Researcher: The target is an HTH iclR-type domain-containing protein from Oceanibaculum pacificum.

Target sequence: MVFHRAMSNALIPTLRAILTDLATERRTIPYLELALAAGMTPPHTIHRLTEALEQMIREDHAANRPLLAALATRKAGDMPGRGFFLLLAELGRYDGSPDGADAARHHAALLHEAFDHWGKP

Starting nanobody, numbered sequentially along the chain: QVKLQESGGGLVQPGGSLRLSCASSVPRMRLYTMGWYRQAPGKQRELVAGIVGFGPPTYADSVKGRFTISRDDAKNTVFLQMNSLTTEDTAVYYCNAKRIYSRGGDDYWGQGTQVTVSS

Predicted complex (target, then binder):
């Protein structure tokens, strides 16, 4: 409990700094590389990362701003994992399949919005 | 054009200390793994210390506890504090910047600075 809470308090600001820097370059990053850059160490690194990214999605959604977490993807040149789209469906921001062409098209639009908003100098 | 410029090398007695600096022109240094490498005569270049993003520093076993890598993102500069130097630390020390999640072409090297530990 305490260990996870302490990681959450430091992790999200760190992830926002990294992803904002990447937005200025209009580039995405795979989950593993993001976790490494954020200084995360085992155990359950990817699980803890995706929990933090989901919290960031909820924060950005509540603030009515583009989703910075859209920059994090499964692998090079890919889109976020299925959980990203399932959360977006929960939030009423996407009503299609969590994979496939519709998900990819929606992600591209979200990414463009995030780059434009967060990547401003 | 990206440039890395090392400084702070020199001649020092065993047990002494030196602080190396690497002035960098890479944009947004947090997006790079910044590293110090060294190469002694007749040896292959080896990693000494590295730091990426907000992660903890990493060190070669031979320098742990004696060397400290740090960085100042505002000055775009990376440092290597070298304490308790021995003759085995004599080498040319190179600064390196490698972009996190590189798509190629984003691996940069400085010209090197000589460190000589001698009585």
């Amino acid at each position: 409990m305490v260990f996870h809470r302490a990681m959450s308090n430091a992790l999200i600001p760190t992830l926002r700094a990294i992803l904002t820097d990447l937005a200025t370059e209009r580039r995405t990053i795979p989950y593993l590389e993001l976790a490494l850059a954020a200084g995360m160490t085992p155990p359950h690194t990817i699980h803890r990362l995706t929990e933090a990214l989901e919290q960031m999605i909820r924060e950005d959604h509540a603030a009515n701003r583009p989703l910075l977490a859209a920059l994090a993807t499964r692998k090079a040149g890919d889109m976020p994992g299925r959980g990203f789209f399932l959360l977006l469906a929960e939030l009423g921001r996407y009503d299609g399949s969590p994979d496939g062409a519709d998900a990819a098209r929606h992600h591209a639009a979200l990414l463009h919005e995030a780059f434009d908003h967060w990547g401003k100098p | 054009q990206v440039k890395l410029q090392e400084s702070g090398g020199g001649l020092v007695q065993p047990g002494g200390s030196l602080r190396l600096s690497c002035a960098s022109s890479v944009p947004r240094m947090r997006l790079y793994t910044m590293g110090w490498y060294r190469q002694a005569p007749g040896k292959q270049r080896e990693l000494v210390a590295g730091i990426v993003g907000f992660g903890p520093p990493t060190y070669a076993d031979s320098v742990k506890g004696r060397f400290t890598i740090s960085r100042d993102d505002a000055k775009n500069t990376v440092f290597l504090q070298m304490n308790s130097l021995t003759t085995e630390d004599t080498a040319v020390y190179y600064c390196n910047a490698k972009r996190i999640y590189s798509r190629g072409g984003d691996d940069y090297w400085g010209q090197g600075t000589q460190v000589t530990v001698s009585s």

Modeller: All structures and binding outcomes here are computed predictions, with none measured in an assay.

Researcher: What does Y101A do in the binder's CDR3?

Modeller: Tyr101 has no reliable contacts to describe, since the starting design cannot be placed with confidence. The substitution is predicted to boost binding, making this the best design so far. Ala101 rests against target Ile29, and its backbone hydrogen-bonds to target Arg27 and Glu33. A small side chain probably lets the loop approach closely.

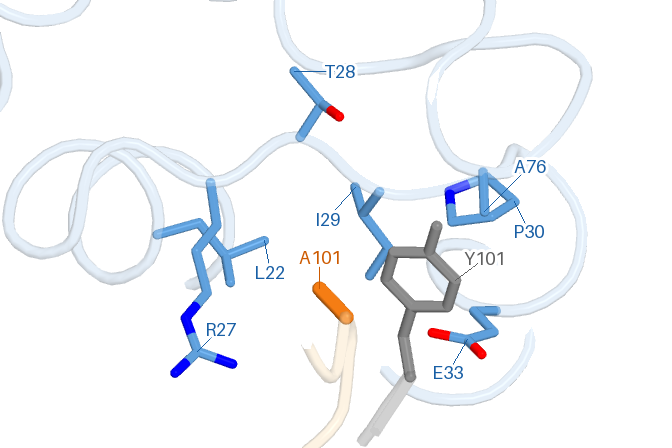
Y101A near target Arg27, Ile29 and Glu33, with the old side chain gray, the new one orange and target residues blue. Each close-up shows one of several predicted models, with close polar atoms joined by dashes; some don't hold up in repeat predictions, and the text doesn't count them.

Researcher: And G55A, in CDR2?

Modeller: Gly55 grazes target Leu36, Ala37 and Gly39. Alanine is predicted to diminish binding, so glycine stays. The binder's placement becomes uncertain, and such faint contacts do not explain why.

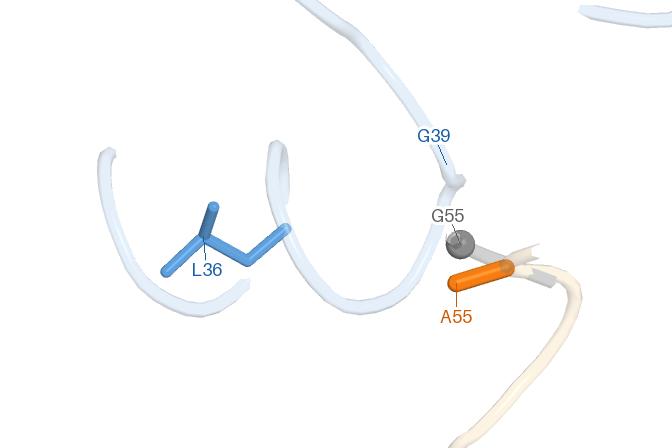
G55A beside target Leu36 and Gly39.

Researcher: What about A101Y with S102D?

Modeller: Ala101 makes the contacts just described, while Ser102 brushes target Arg27. This pair is predicted to diminish binding greatly and is dropped. No dependable complex emerges. The returning tyrosine is the likelier cause, given the first mutant.

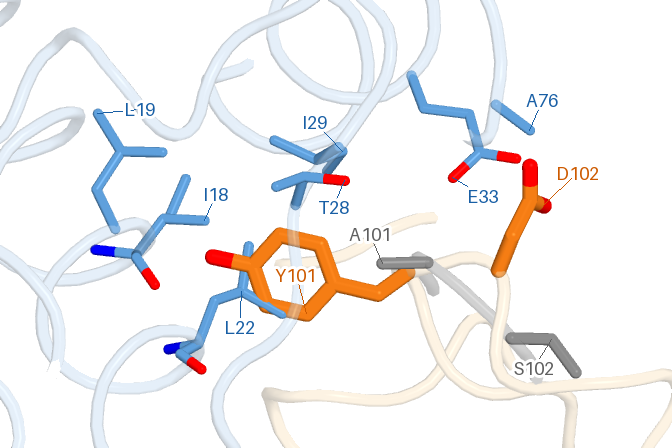
A101Y and S102D laid onto the earlier pose, near target Ile29 and Glu33.

Researcher: How does F54L fare?

Modeller: In CDR2, Phe54 lies against target Thr14 and Ile18 and shares a backbone hydrogen bond with Ala37. Leucine is predicted to diminish binding, leaving the pose in doubt. It is hydrophobic too, but may cover this helical surface less well than a flat ring.

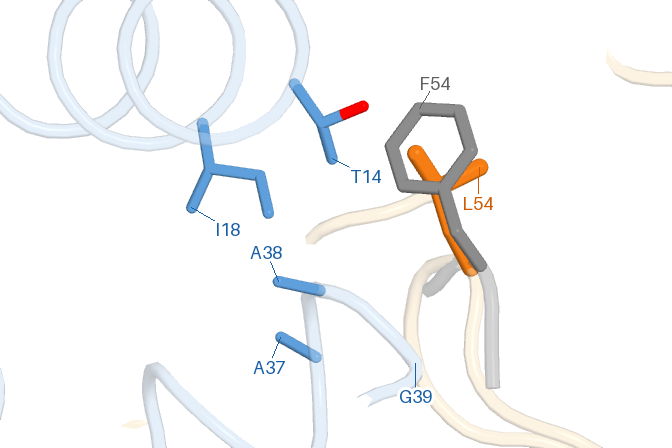
F54L near target Thr14, Ile18 and Ala37.

Researcher: Suppose CDR3 takes R99K and I100F.

Modeller: Arg99 forms a salt bridge with target Glu25 and leans on Arg27 despite their like charges; Ile100 touches target Ile29. Together the substitutions are predicted to diminish binding, and neither is kept. The pose is unreliable. Lysine lacks arginine's flat charged group and phenylalanine adds bulk, so either could be responsible.

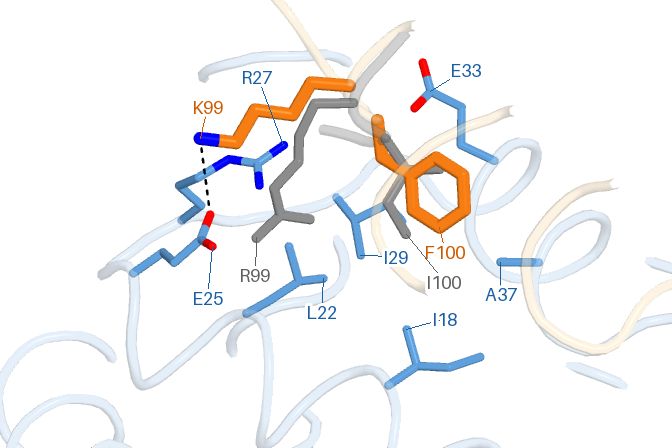
R99K and I100F near target Glu25, Arg27 and Ile29.

Researcher: What happens with M29L and S102D?

Modeller: The binder's Met29, in CDR1, has no lasting target contact, and Ser102 only skims target Arg27. This mutant is predicted to boost binding greatly and becomes the best design so far.

Leu29 and Asp102 add no direct contacts, but others rearrange. Binder Arg28 moves its salt bridge from target Asp21 to Glu25. The Ile100 backbone gains a hydrogen bond to target Arg27, while binder Asp106 loses its salt bridge there. Negative charge near Arg27 may help, though this pair cannot separate the substitutions.

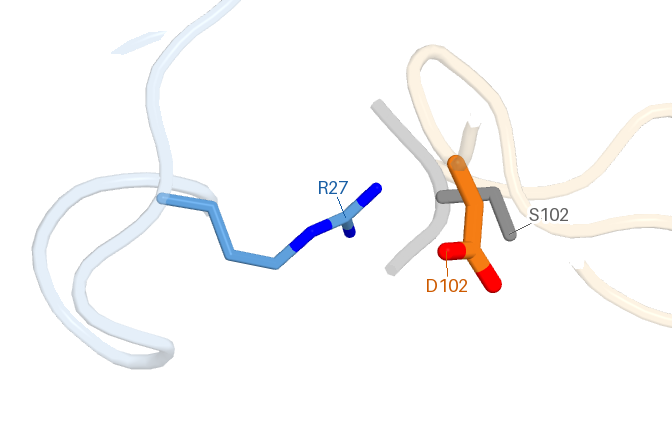
S102D beside target Arg27.

Researcher: And R30Q with D102E?

Modeller: Arg30, in CDR1, pairs with target Asp21, and Asp102 sits at the edge of target Arg27. The combination is predicted to diminish binding sharply, with no trustworthy pose. Neutral glutamine cannot form that salt bridge, a plausible cause, but the longer glutamate could also matter.

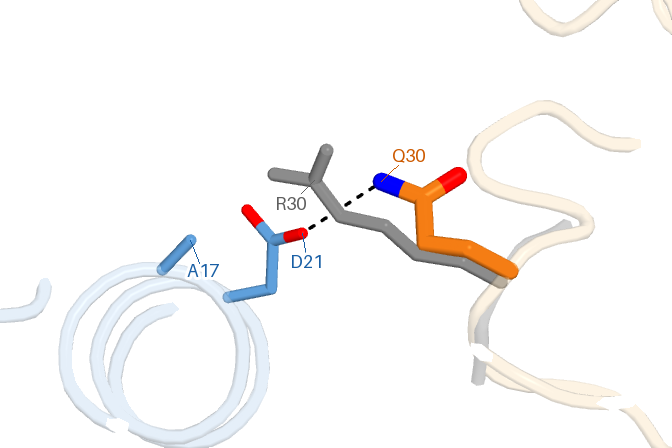
R30Q near target Ala17 and Asp21.

Researcher: What does I100H do alone?

Modeller: Ile100 nestles against target Ile29, its backbone hydrogen-bonded to Arg27. Histidine is predicted to diminish binding greatly, and Ile100 stays. The binder has no clear placement; a polar ring probably suits this hydrophobic contact poorly.

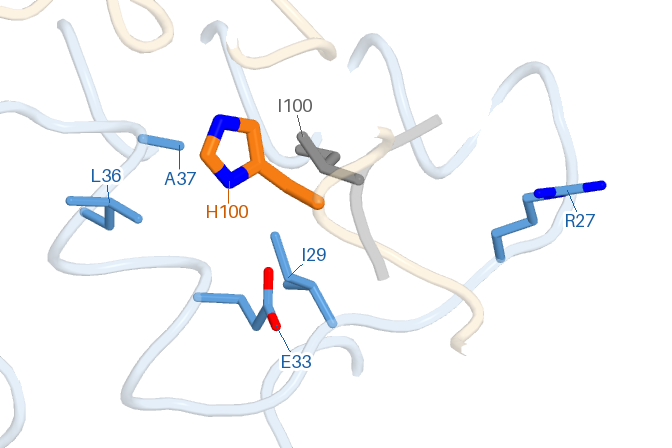
I100H near target Arg27, Ile29 and Leu36.

Researcher: And A101F, next door?

Modeller: Here Ala101 touches target Ile29 and makes a backbone hydrogen bond to Glu33. Phenylalanine is predicted to diminish binding steeply, without a settled pose. Since it lacks tyrosine's hydroxyl, ring bulk looks like their shared problem.

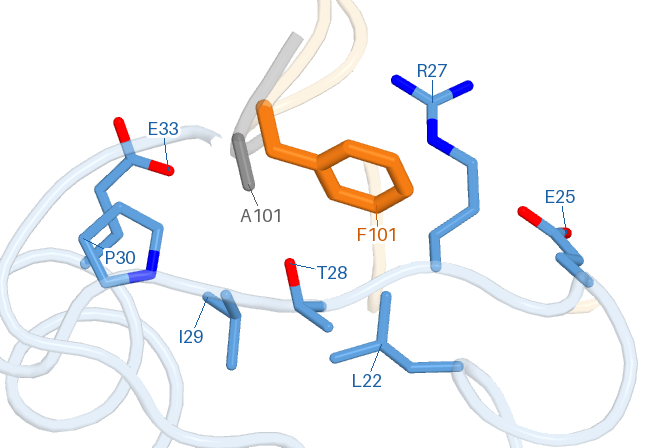
A101F near target Arg27, Ile29 and Glu33.

Researcher: How about R28P and R30Y in CDR1?

Modeller: Arg28 lies along target Asp21 and Glu25, forming a salt bridge with the latter, while Arg30 pairs with Asp21. Replacing both is predicted to diminish binding greatly, so the arginines remain.

The binder shifts. Pro28 barely reaches the target, while Tyr30 contacts and hydrogen-bonds to target Asp21 and the Ile18 backbone. Binder Arg99 gains a salt bridge to Glu33, and Ile100 reaches Glu33 and Leu36, but Leu31 leaves Asp21 and Leu22, and Phe54 leaves Ala17. The gains apparently cannot offset the lost charge pairing and packing.

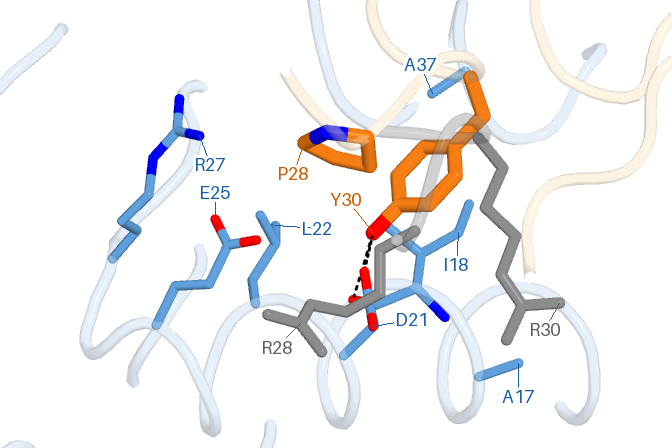
R28P and R30Y near target Ile18, Asp21 and Glu25.

Researcher: What does G55A do in the design carrying Leu29 and Asp102?

Modeller: Gly55 now lightly touches target Ala37 and Gly39. This time alanine is predicted to boost binding, giving a new best design so far. Ala55 also brushes Leu36, which hardly explains the reversal. Its effect seems to depend on the rest of the binder.

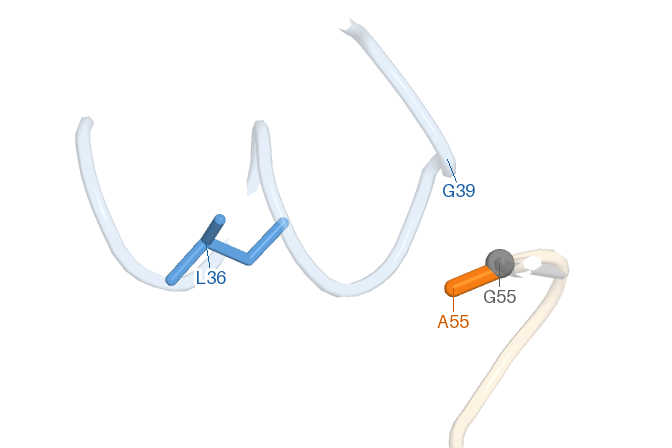
G55A with target Leu36 and Gly39.

Researcher: And G53S, in the same loop?

Modeller: Gly53 just reaches target Ala37. Serine is predicted to diminish binding severely and is not kept. The pose becomes uncertain, perhaps because the loop needs glycine's backbone freedom or has no room for a side chain.

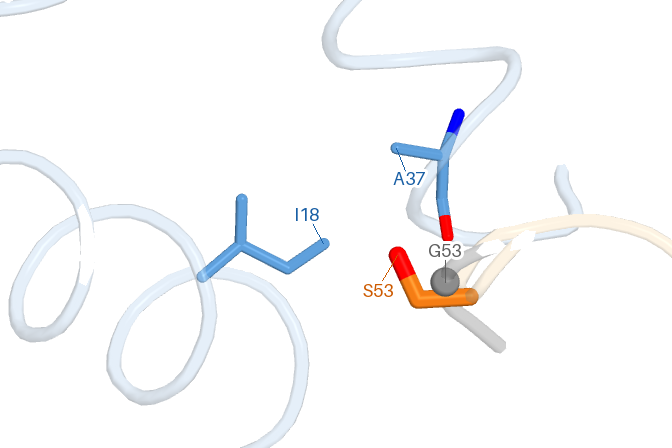
G53S laid onto the earlier pose, near target Ile18 and Ala37.

Researcher: What if D102S restores serine?

Modeller: Asp102 has only its glancing contact with target Arg27, yet the reversion is predicted to diminish binding greatly. Ser102 touches Arg27 just as lightly, so contacts do not explain it. This does isolate aspartate as important, possibly through attraction to Arg27 at a distance or by shaping CDR3.

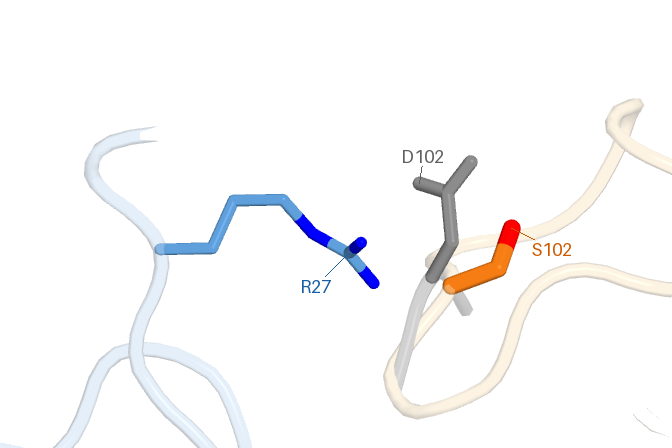
D102S beside target Arg27.

Researcher: How do R28L and A101Y fare together?

Modeller: Arg28 contacts target Asp21 and pairs with Glu25; Ala101 meets Ile29 and Glu33. The mutant is predicted to diminish binding heavily and has no credible placement. Tyrosine is already unfavorable here, so the cost of losing the arginine's charge remains unclear.

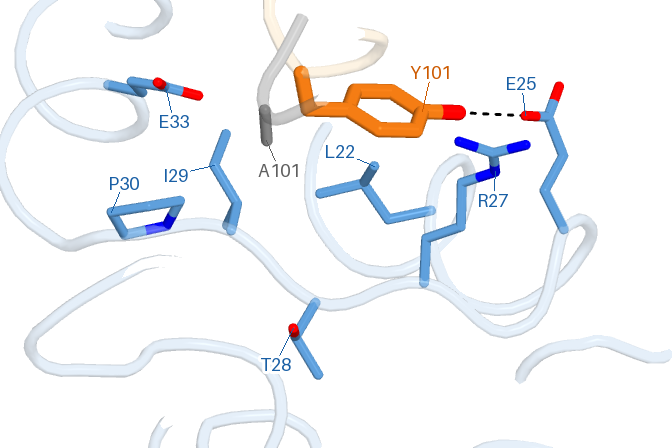
A101Y near target Arg27, Ile29 and Glu33.

Researcher: What about F54I?

Modeller: Phe54 now spans target Thr14, Ala17, Ile18 and Ala38, keeping its backbone bond to Ala37. Isoleucine is predicted to diminish binding greatly, with the pose unresolved. Like leucine, it probably cannot match the ring's broad surface.

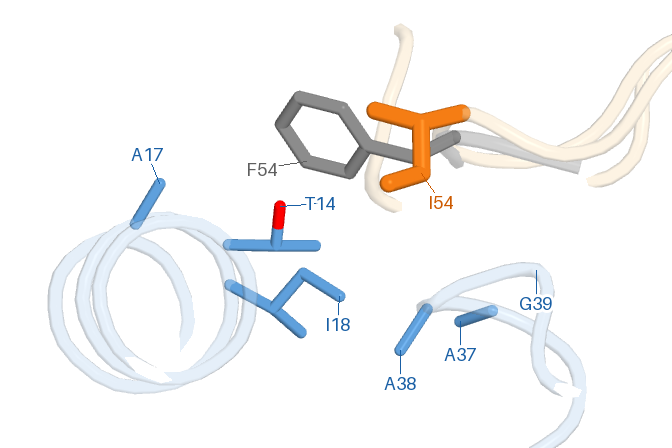
F54I laid onto the earlier pose, near target Thr14, Ala17, Ile18 and Ala38.

Researcher: And G53R with I100T?

Modeller: Gly53 grazes target Ala37, while Ile100 engages Arg27 and Ile29. These substitutions are predicted to diminish binding sharply, leaving no reliable complex. Arginine may crowd CDR2, and threonine offers less hydrophobic surface, but their effects cannot be separated.

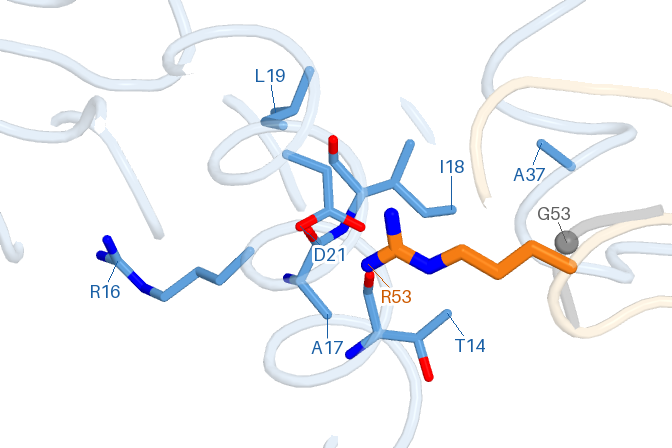
G53R laid onto the earlier pose, near target Ala17, Ile18 and Ala37.

Researcher: What of G53T with A101V?

Modeller: Gly53 borders target Ala37, and Ala101 sits against Ile29 with its backbone bonded to Glu33. Changing both is predicted to diminish binding greatly, and the placement is doubtful. Each adds a branched side chain where space seems scarce; either might be the cause.

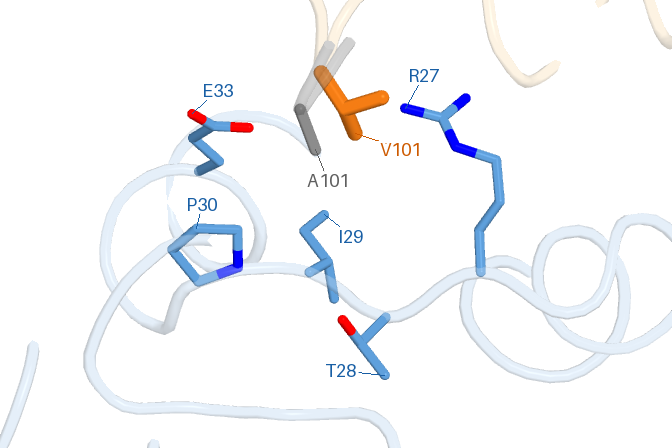
A101V near target Ile29, Pro30 and Glu33.

Researcher: How does L31Y do in CDR1?

Modeller: Leu31 fits against target Asp21, Leu22 and Glu25. Tyrosine is predicted to diminish binding drastically, so leucine stays. No firm pose results; the larger ring may not fit against this helix.

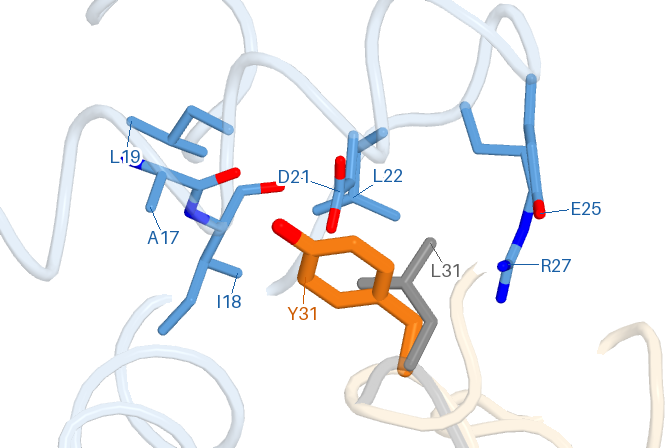
L31Y laid onto the earlier pose, near target Asp21, Leu22 and Glu25.

Researcher: And F54A?

Modeller: Phe54 covers the patch around target Ile18 and bonds to the Ala37 backbone. Alanine is predicted to diminish binding greatly, again without a dependable pose. A methyl group presumably leaves most of that patch bare.

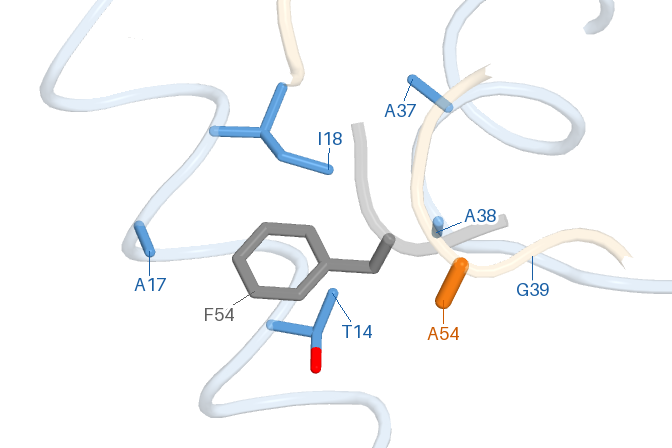
F54A near target Thr14, Ala17, Ile18 and Ala38.

Researcher: Which design is best overall?

Modeller: The one carrying M29L, G55A, Y101A and S102D. It has a confidently modelled interface and is predicted to bind far better than the start.

Final sequence: QVKLQESGGGLVQPGGSLRLSCASSVPRLRLYTMGWYRQAPGKQRELVAGIVGFAPPTYADSVKGRFTISRDDAKNTVFLQMNSLTTEDTAVYYCNAKRIADRGGDDYWGQGTQVTVSS

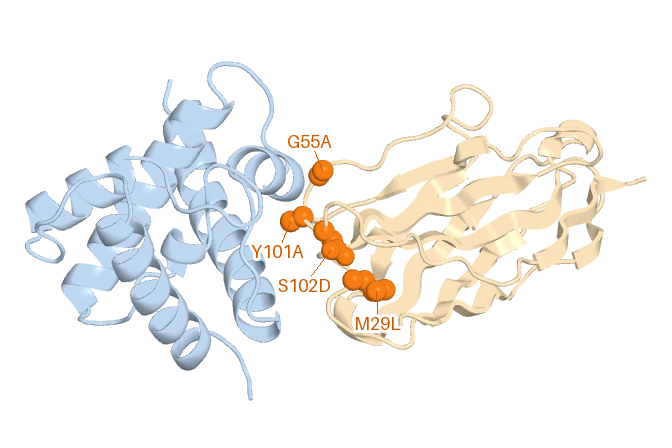
The whole final complex, with the target pale blue, the binder pale orange and side chains that differ from the start as orange spheres.

Researcher: What does this target want from a binder?

Modeller: The predictions favor positive charge facing its acidic helix: binder Arg30 at Asp21, and Arg28 and Arg99 at Glu25, although none of these arginines is changed alone. They favor Leu31 against target Leu22, and the Phe54 ring over Thr14, Ala17, Ile18 and Ala38. Beside target Ile29, they favor hydrophobic Ile100 and small Ala101, whose backbones bond to Arg27 and Glu33 respectively.

At the margins, they favor Gly53, Asp102 and, in this background, Ala55; the contribution of Leu29 is unresolved. They argue against aromatic bulk at binder positions 31 and 101, histidine at 100, smaller aliphatic residues at 54, and even a side chain as small as serine's at 53.